The target was a hypervirulence associated protein TUDOR domain-containing protein from leotiomyceta.

Target sequence: MSASANTQSNTVVFSKEGDRPYVTPYVHKPTFRVGDPVYLLNSDGSREGPYEIASLPSAGKCTLSSGSGQPIRNGDEIGTDWVESA

Starting nanobody, numbered sequentially along the chain: QVQLVETGGGLVQTGGSLRLSCKASGRTSSILATGWFRQAPGKERDFVAKILWVGGRTTYADSVKGRFTISRDNASNMVYLLMNNLKPEDTAVYYCAAGAGPYSPFYDEEDYDYWGQGTQVTVSS

The predicted pose of the binder on its target:
């Protein structure tokens, strides 16, 4: 009944065949892991990199480092919508 | 200076549909994302959906995924929220918000710089 509750974002997958409680199609999960190579997507459409995911402080957020370990954008948190796998 | 005006709210029965619109005007060239939030009586204002103006990537709260669709018309600076299969718990004031922060996740209220005055959606059982 309380379907609006925003619980664990990592648990449920739906198929088109039915309502089985089960595992994960609409659950938001980070698509990245620390160390993954990525490009940073700029608002003008350009790409920078490759860089690495340095941390994943929360769902939808990351930080980036260069291959030498230098923080990108001063280590600021970056929305994962602005990165893509290299 | 950016102004946002929401329209399209109203009263609808459970299972029904509404489409909200958000018109952005003013100095809109710096806007990077538009989001929708909602606030039910006595509750905090919650994220509903967002769309990036470049690339069009969308994100939805789990509670609305599969039922709501956010879209943008680049030519008119209109952003829409199509709400299908509405439920009583969707009753809230819906706010349009716009943000300009570089690389922002555009998820929390603090990520957005400009806010509309809201439009009421009421879903009756």
């Amino acid at each position: 009944m309380s379907a609006s509750a925003n619980t664990q974002s990592n648990t449920v997958v739906f198929s088109k065949e039915g309502d089985r409680p089960y595992v994960t199609p609409y659950v938001h999960k980070p698509t990245f892991r620390v160390g993954d190579p990525v490009y940073l997507l700029n608002s003008d459409g350009s790409r920078e990199g490759p860089y690495e995911i340095a941390s994943l402080p929360s769902a939808g957020k990351c930080t980036l480092s260069s291959g030498s370990g230098q923080p990108i954008r001063n280590g600021d948190e970056i929305g994962t919508d602005w990165v893509e796998s290299a | 200076q950016v102004q946002l005006v929401e329209t399209g709210g109203g009263l609808v029965q459970t299972g029904g549909s509404l489409r909200l619109s958000c018109k952005a005007s003013g100095r809109t060239s710096s806007i990077l994302a538009t989001g929708w939030f909602r606030q039910a009586p006595g509750k905090e204002r919650d994220f509903v959906a967002k769309i990036l103006w470049v690339g069009g990537r969308t994100t939805y709260a789990d509670s609305v995924k599969g039922r709501f669709t956010i879209s943008r018309d680049n030519a008119s600076n209109m952003v829409y929220l199509l709400m299908n299969n509405l439920k009583p718990e969707d009753t809230a004031v819906y706010y349009c918000a716009a943000g300009a922060g570089p690389y922002s996740p555009f998820y929390d209220e603090e990520d957005y710089d400009y806010w509309g005055q809201g439009t009421q959606v009421t879903v009756s059982s």

Every structure and every effect on binding described here was a computational prediction, not a measurement.

The L32V, G55I, Y103F form of the binder was predicted to grip the target more tightly than the starting design. In CDR1, L32 had only grazed target S43, whereas V32 rested against S43 and W82. In CDR2, I55 reached target L41 and W82, where glycine had made no lasting contact. In CDR3, F103 gave up tyrosine's hydrogen bonds to target N42 and R73 but stayed against L40, N42, R73, I78 and W82, keeping its backbone hydrogen bond to G79. Added nonpolar contact plausibly helped, though no single edit could be credited. This mutant became the current lead.

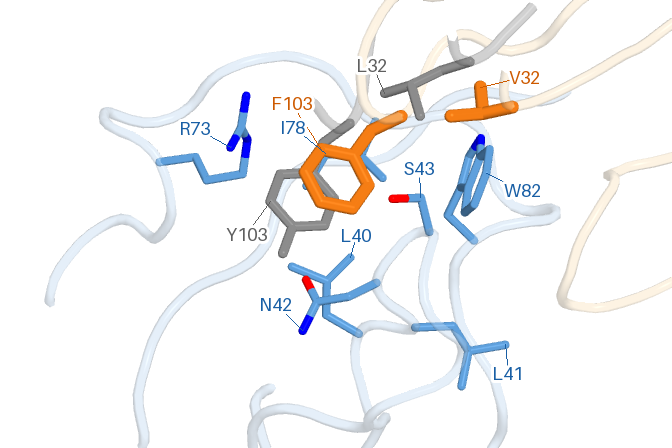
Y103F and L32V near target L40, S43, R73 and W82, with old side chains gray, new ones orange and target residues blue. Only one of the repeated predictions is pictured each time, with dashes for its possible hydrogen bonds; some don't hold up in repeat predictions, and the text doesn't count them.

F103L yielded a binder expected to hold the target less firmly than the current lead. Leucine kept the contacts with target L40, I78, W82 and G79 but lost N42 and R73. The broad aromatic ring apparently covered this patch better than a smaller aliphatic side chain could.

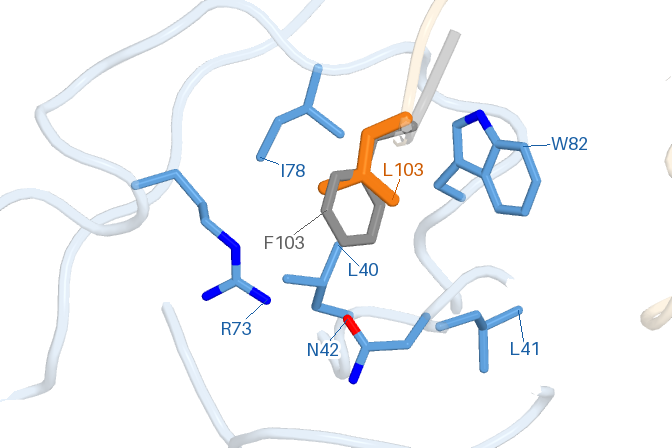
F103L beside target L40, N42, R73, I78 and W82.

Together, K50R, L52V, R57N and F106A were expected to lower affinity sharply. No reliable bound arrangement emerged, so only the old contacts could be read. Binder K50 had formed a salt bridge with target D81, R57 had hydrogen-bonded to the backbone of D81 and V83, and L52 and F106 had touched W82. Shortening three of these side chains may have removed too much support.

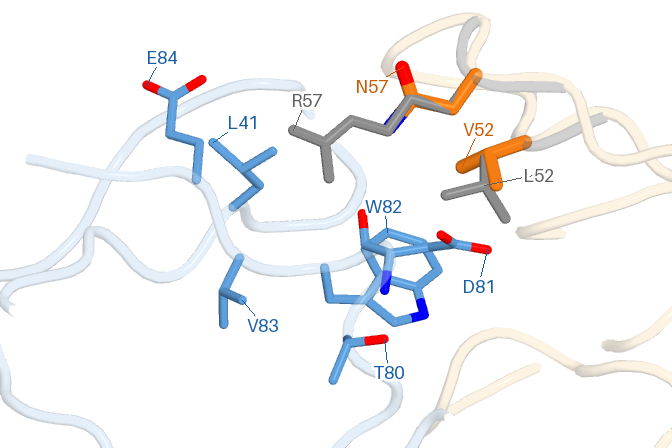
R57N and L52V, laid onto the earlier design's pose, near target D81, W82 and V83.

Against a mutant carrying V32L, V54F, F103Y and P105G, the current lead was predicted to be the far better binder. The mutant could not be placed with confidence. Besides undoing two earlier edits, it put a large ring where binder V54 had met target S43 and D44, and removed the proline lying against target K61 and G79. Crowding or a looser CDR3 were possible causes.

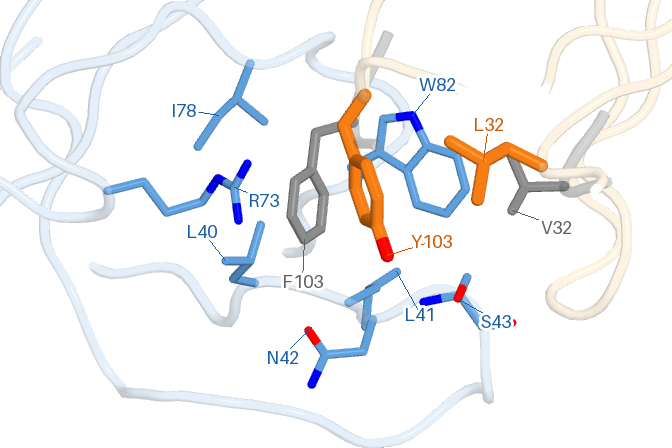
F103Y and V32L, laid onto the earlier design's pose, near target L40, S43, R73 and W82.

The L52Y, I55L, F103L form was modelled as gripping much less tightly, again without a trustworthy pose. All three original binder residues had touched target W82. F103L had already been unfavorable alone, and the larger drop suggested a further cost from reshaping the CDR2 side of that contact.

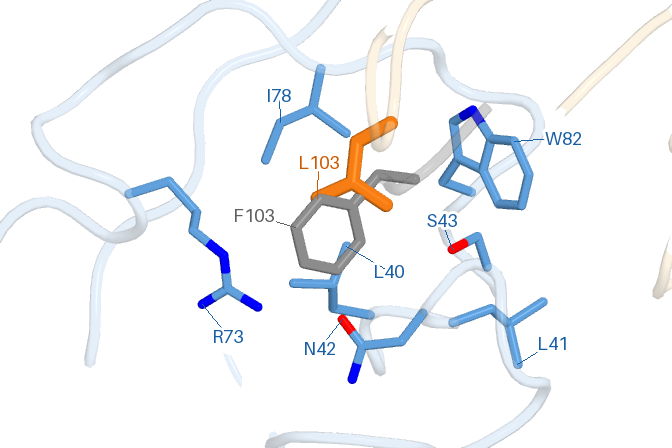
F103L near target L40, R73, I78 and W82.

T59N, in CDR2, yielded a binder with a firmer predicted hold than the current lead. Threonine had only brushed target D81, and asparagine brushed K29 and D81. The binder settled somewhat differently, but such faint contacts did not explain the gain. N59 was carried forward.

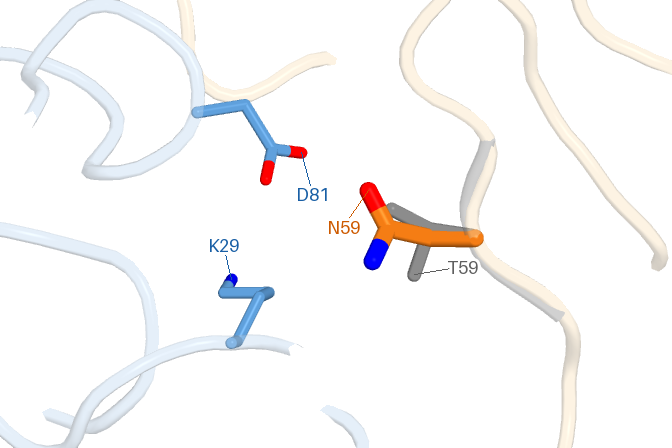
T59N near target K29 and D81, with the old binder laid onto the new pose.

N59M was expected to lower affinity. Methionine left target K29 and D81 and lay against S4, near the target's N-terminus, as the binder moved. A long nonpolar side chain may have suited these charged neighbors poorly, although polarity alone could not explain asparagine's advantage over threonine.

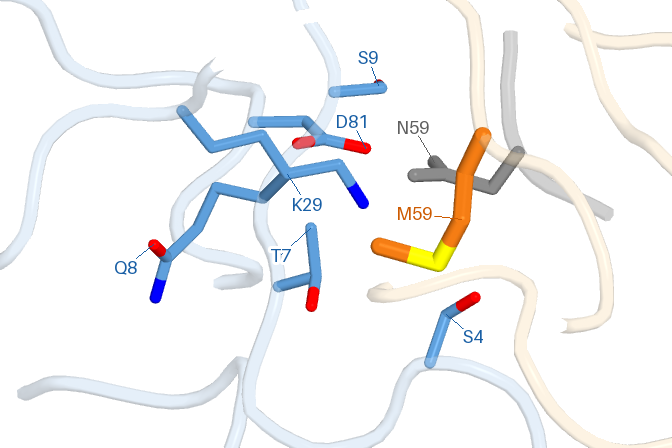
N59M with target S4, K29 and D81.

With G101E in CDR3, the current lead was predicted to be outperformed. Glycine had no stable partner, while glutamate lightly touched target R73, and in the adjusted pose binder P102 met target S43. An acid near an arginine might be favorable, but no salt bridge appeared. This mutant took over as the current lead.

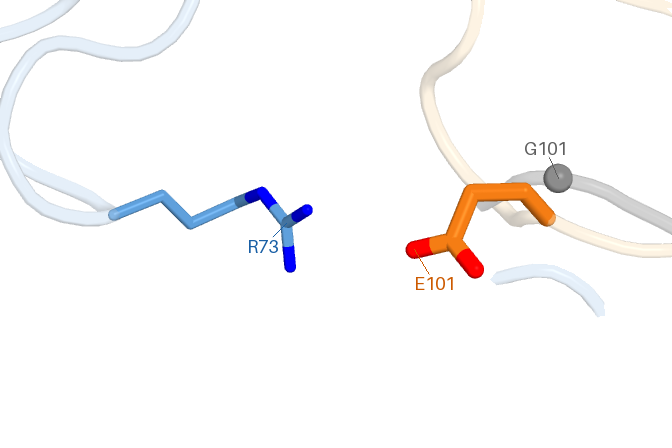
G101E near target R73.

The N59T, F103G, P105G form was computed to grip far less tightly. Binder G103 kept the backbone hydrogen bond to target G79 but lost all of the ring's contacts, and G105 let go of target K61. Binder V32 also left target S43. T59 hydrogen-bonded to target D81, replacing a bond that N59 had by then made to the backbone of target N6. Hydrogen bonds apparently could not make up for the lost side-chain surface.

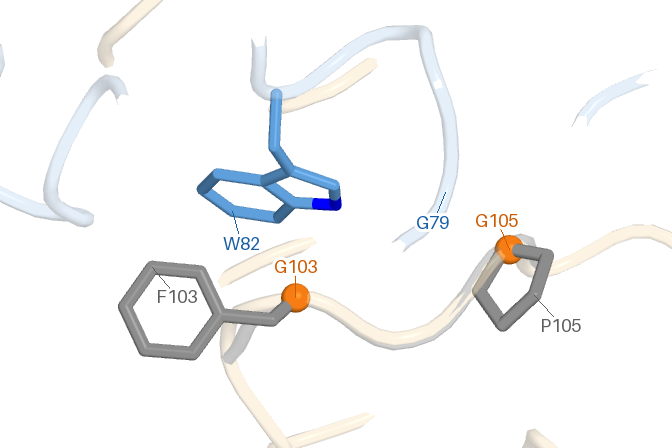
F103G and P105G near target G79 and W82, with the old binder laid onto the new pose.

R57N, F103V, S104N and Y107I yielded a binder with a much weaker predicted hold and no dependable pose. Binder S104 had bonded through its backbone to target W82, and Y107 had touched target S2. The likelier losses were R57's reach to the backbone of target D81 and V83 and the broad ring of F103, though neither was isolated here.

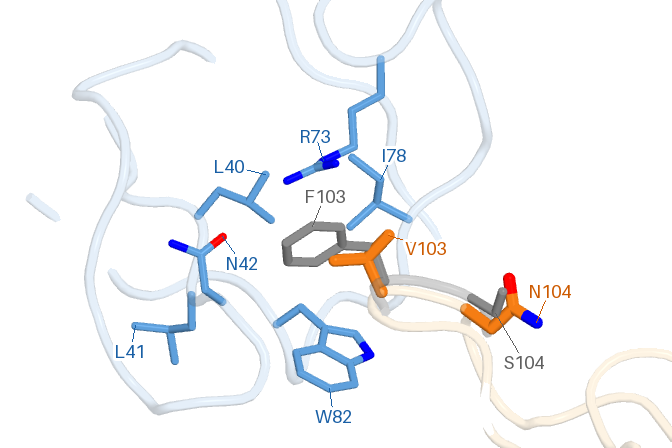
F103V and S104N near target L40, R73, I78 and W82.

The combination of L52N, N59D, S104K and P105L was expected to reduce affinity greatly. Binder L52 had sat against target D81 and W82, but N52 scarcely reached W82, and D59 found no lasting partner. K104 kept the backbone bond to target W82, while L105 added target G60. As the binder moved, its R57 traded a backbone hydrogen bond to target D81 for a salt bridge, and V32 and V54 lost target S43 and D44, respectively. Putting a polar residue beside the tryptophan may have contributed.

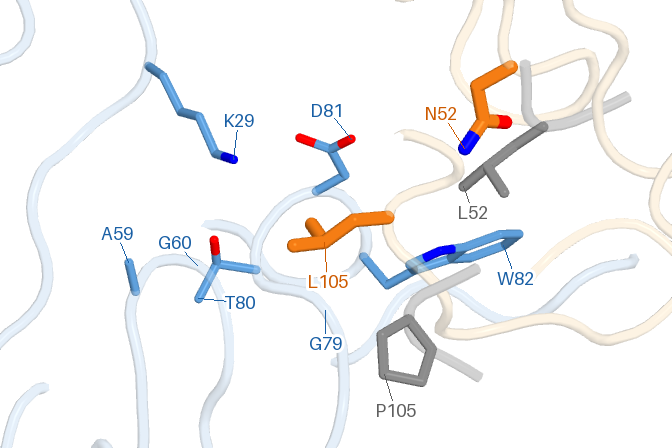
P105L and L52N near target G60, G79, D81 and W82.

A mutant with S104F, P105S and D108E was predicted to surpass the current lead. Binder F104 made the same backbone hydrogen bond to target W82 as serine, and S105 kept target K61 while releasing G79. D108 had no steady partner at this stage, but the longer E108 formed a salt bridge with target K61. Binder P102 also moved from target S43 to W82. Either new contact could have helped, and all three edits were kept.

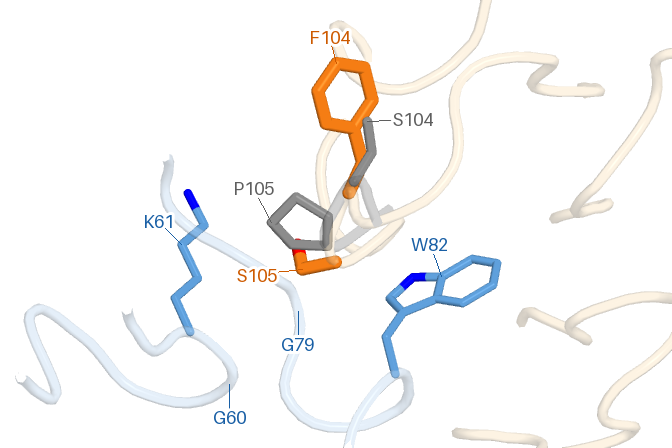
P105S and S104F near target K61, G79 and W82.

The L52I form was predicted to grip about as tightly as the current lead. Isoleucine lost target D81 but stayed against W82, suggesting that nonpolar contact with the tryptophan mattered more. L52 was retained.

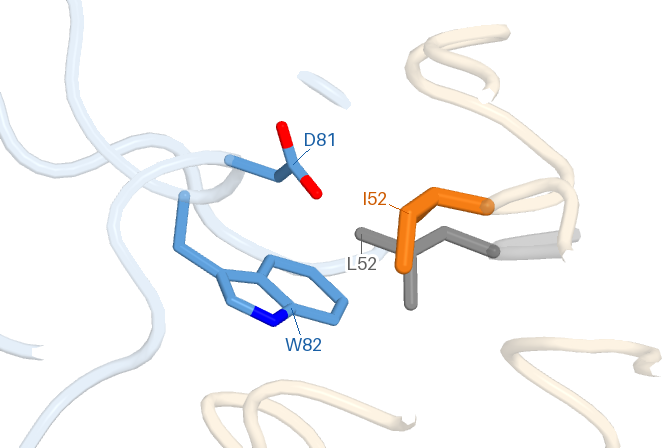
L52I beside target D81 and W82.

V32L, N59T, F103Y and S105P, all returns to starting residues, yielded a binder expected to hold far less firmly. T59 hydrogen-bonded to target D81, Y103 did so to target N42, and P105 regained target G79. However, L32 only skimmed target S43 and W82, and binder P102 and F106 both came away from W82. Covering the tryptophan seemed to matter more than adding hydrogen bonds.

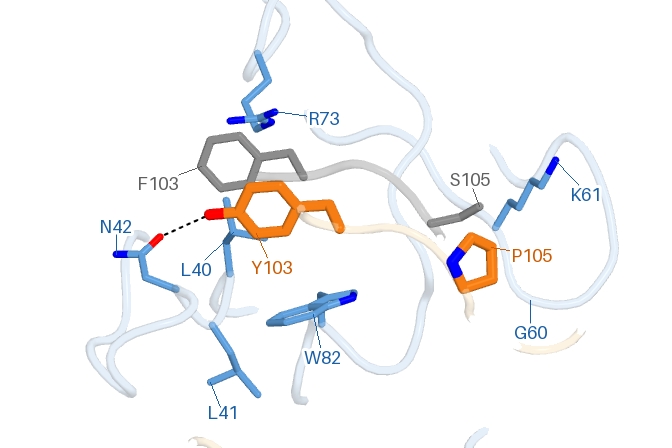
F103Y and S105P near target N42, K61, R73 and W82.

K50R alone was expected to leave affinity essentially intact, and it was not adopted. Arginine kept lysine's salt bridge with target D81 and also leaned against that residue. Either positive side chain appeared to serve, so this edit was unlikely to have caused the earlier large drop by itself.

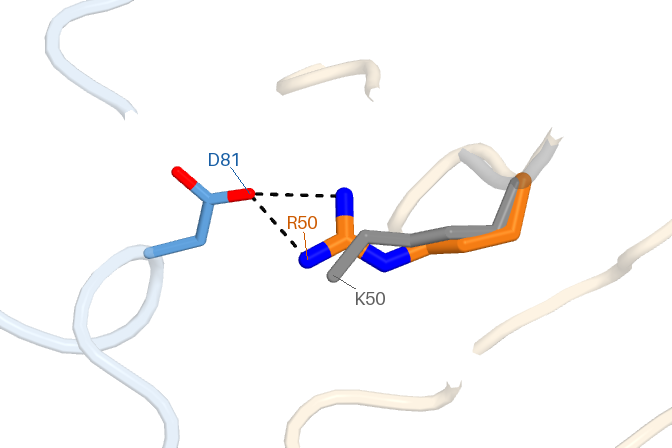
K50R beside target D81, with the old binder laid onto the new pose.

With K50R, W53L, S105T and Y107V together, the current lead was predicted to be outdone. Binder R50 kept the salt bridge to target D81, and T105 touched target K61 as serine had. Position 53 had no steady contact before or after, and V107 lost tyrosine's faint touch on target D81. The contacts did not explain the gain, but all four edits were carried forward.

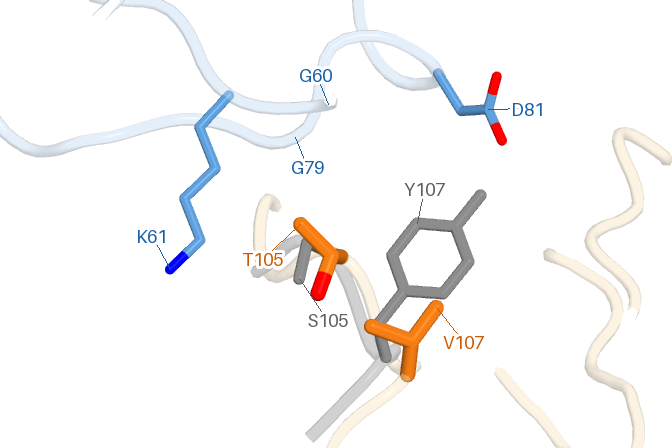
S105T and Y107V near target K61, G79 and D81.

That mutant was the best design overall, with a confidently modelled interface and much stronger predicted binding than the starting nanobody.

Final sequence: QVQLVETGGGLVQTGGSLRLSCKASGRTSSIVATGWFRQAPGKERDFVARILLVIGRTNYADSVKGRFTISRDNASNMVYLLMNNLKPEDTAVYYCAAGAEPFFTFVEEEDYDYWGQGTQVTVSS

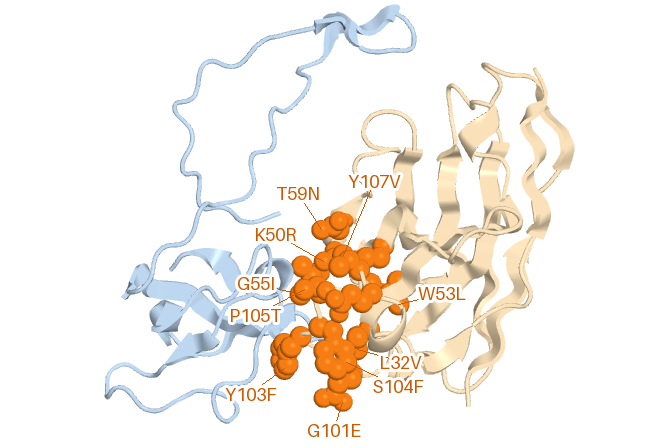
The final complex, with the target pale blue, the binder pale orange and side chains that differ from the start as orange spheres.

Above all, the predictions favored surrounding target W82 with nonpolar side chains: binder V32, L52 (or isoleucine), I55, P102, F103 and F106. Phenylalanine at binder position 103 also spanned target L40, R73 and I78, and it beat leucine in a direct comparison. The backbones of binder residues 103 and 104 bonded to target G79 and W82, respectively.

Beside that core, the favored designs paired target D81 with lysine or arginine at binder position 50, and used binder R57 to reach the backbone of target D81 and V83. At the edges, binder V54 met target S43 and D44, and serine or threonine at 105 met target K61. Asparagine at 59 and glutamate at 101 each helped for unclear reasons, while the salt bridge from binder E108 was not evident in the final interface.

The predictions disfavored shrinking binder F103 and putting threonine or methionine at 59. Shortening R57, placing tyrosine, valine or asparagine at 52, and putting glycine at 105 also accompanied large predicted losses, though only in combination with other edits. Extra hydrogen bonds did not rescue mutants that gave up nonpolar contact around target W82.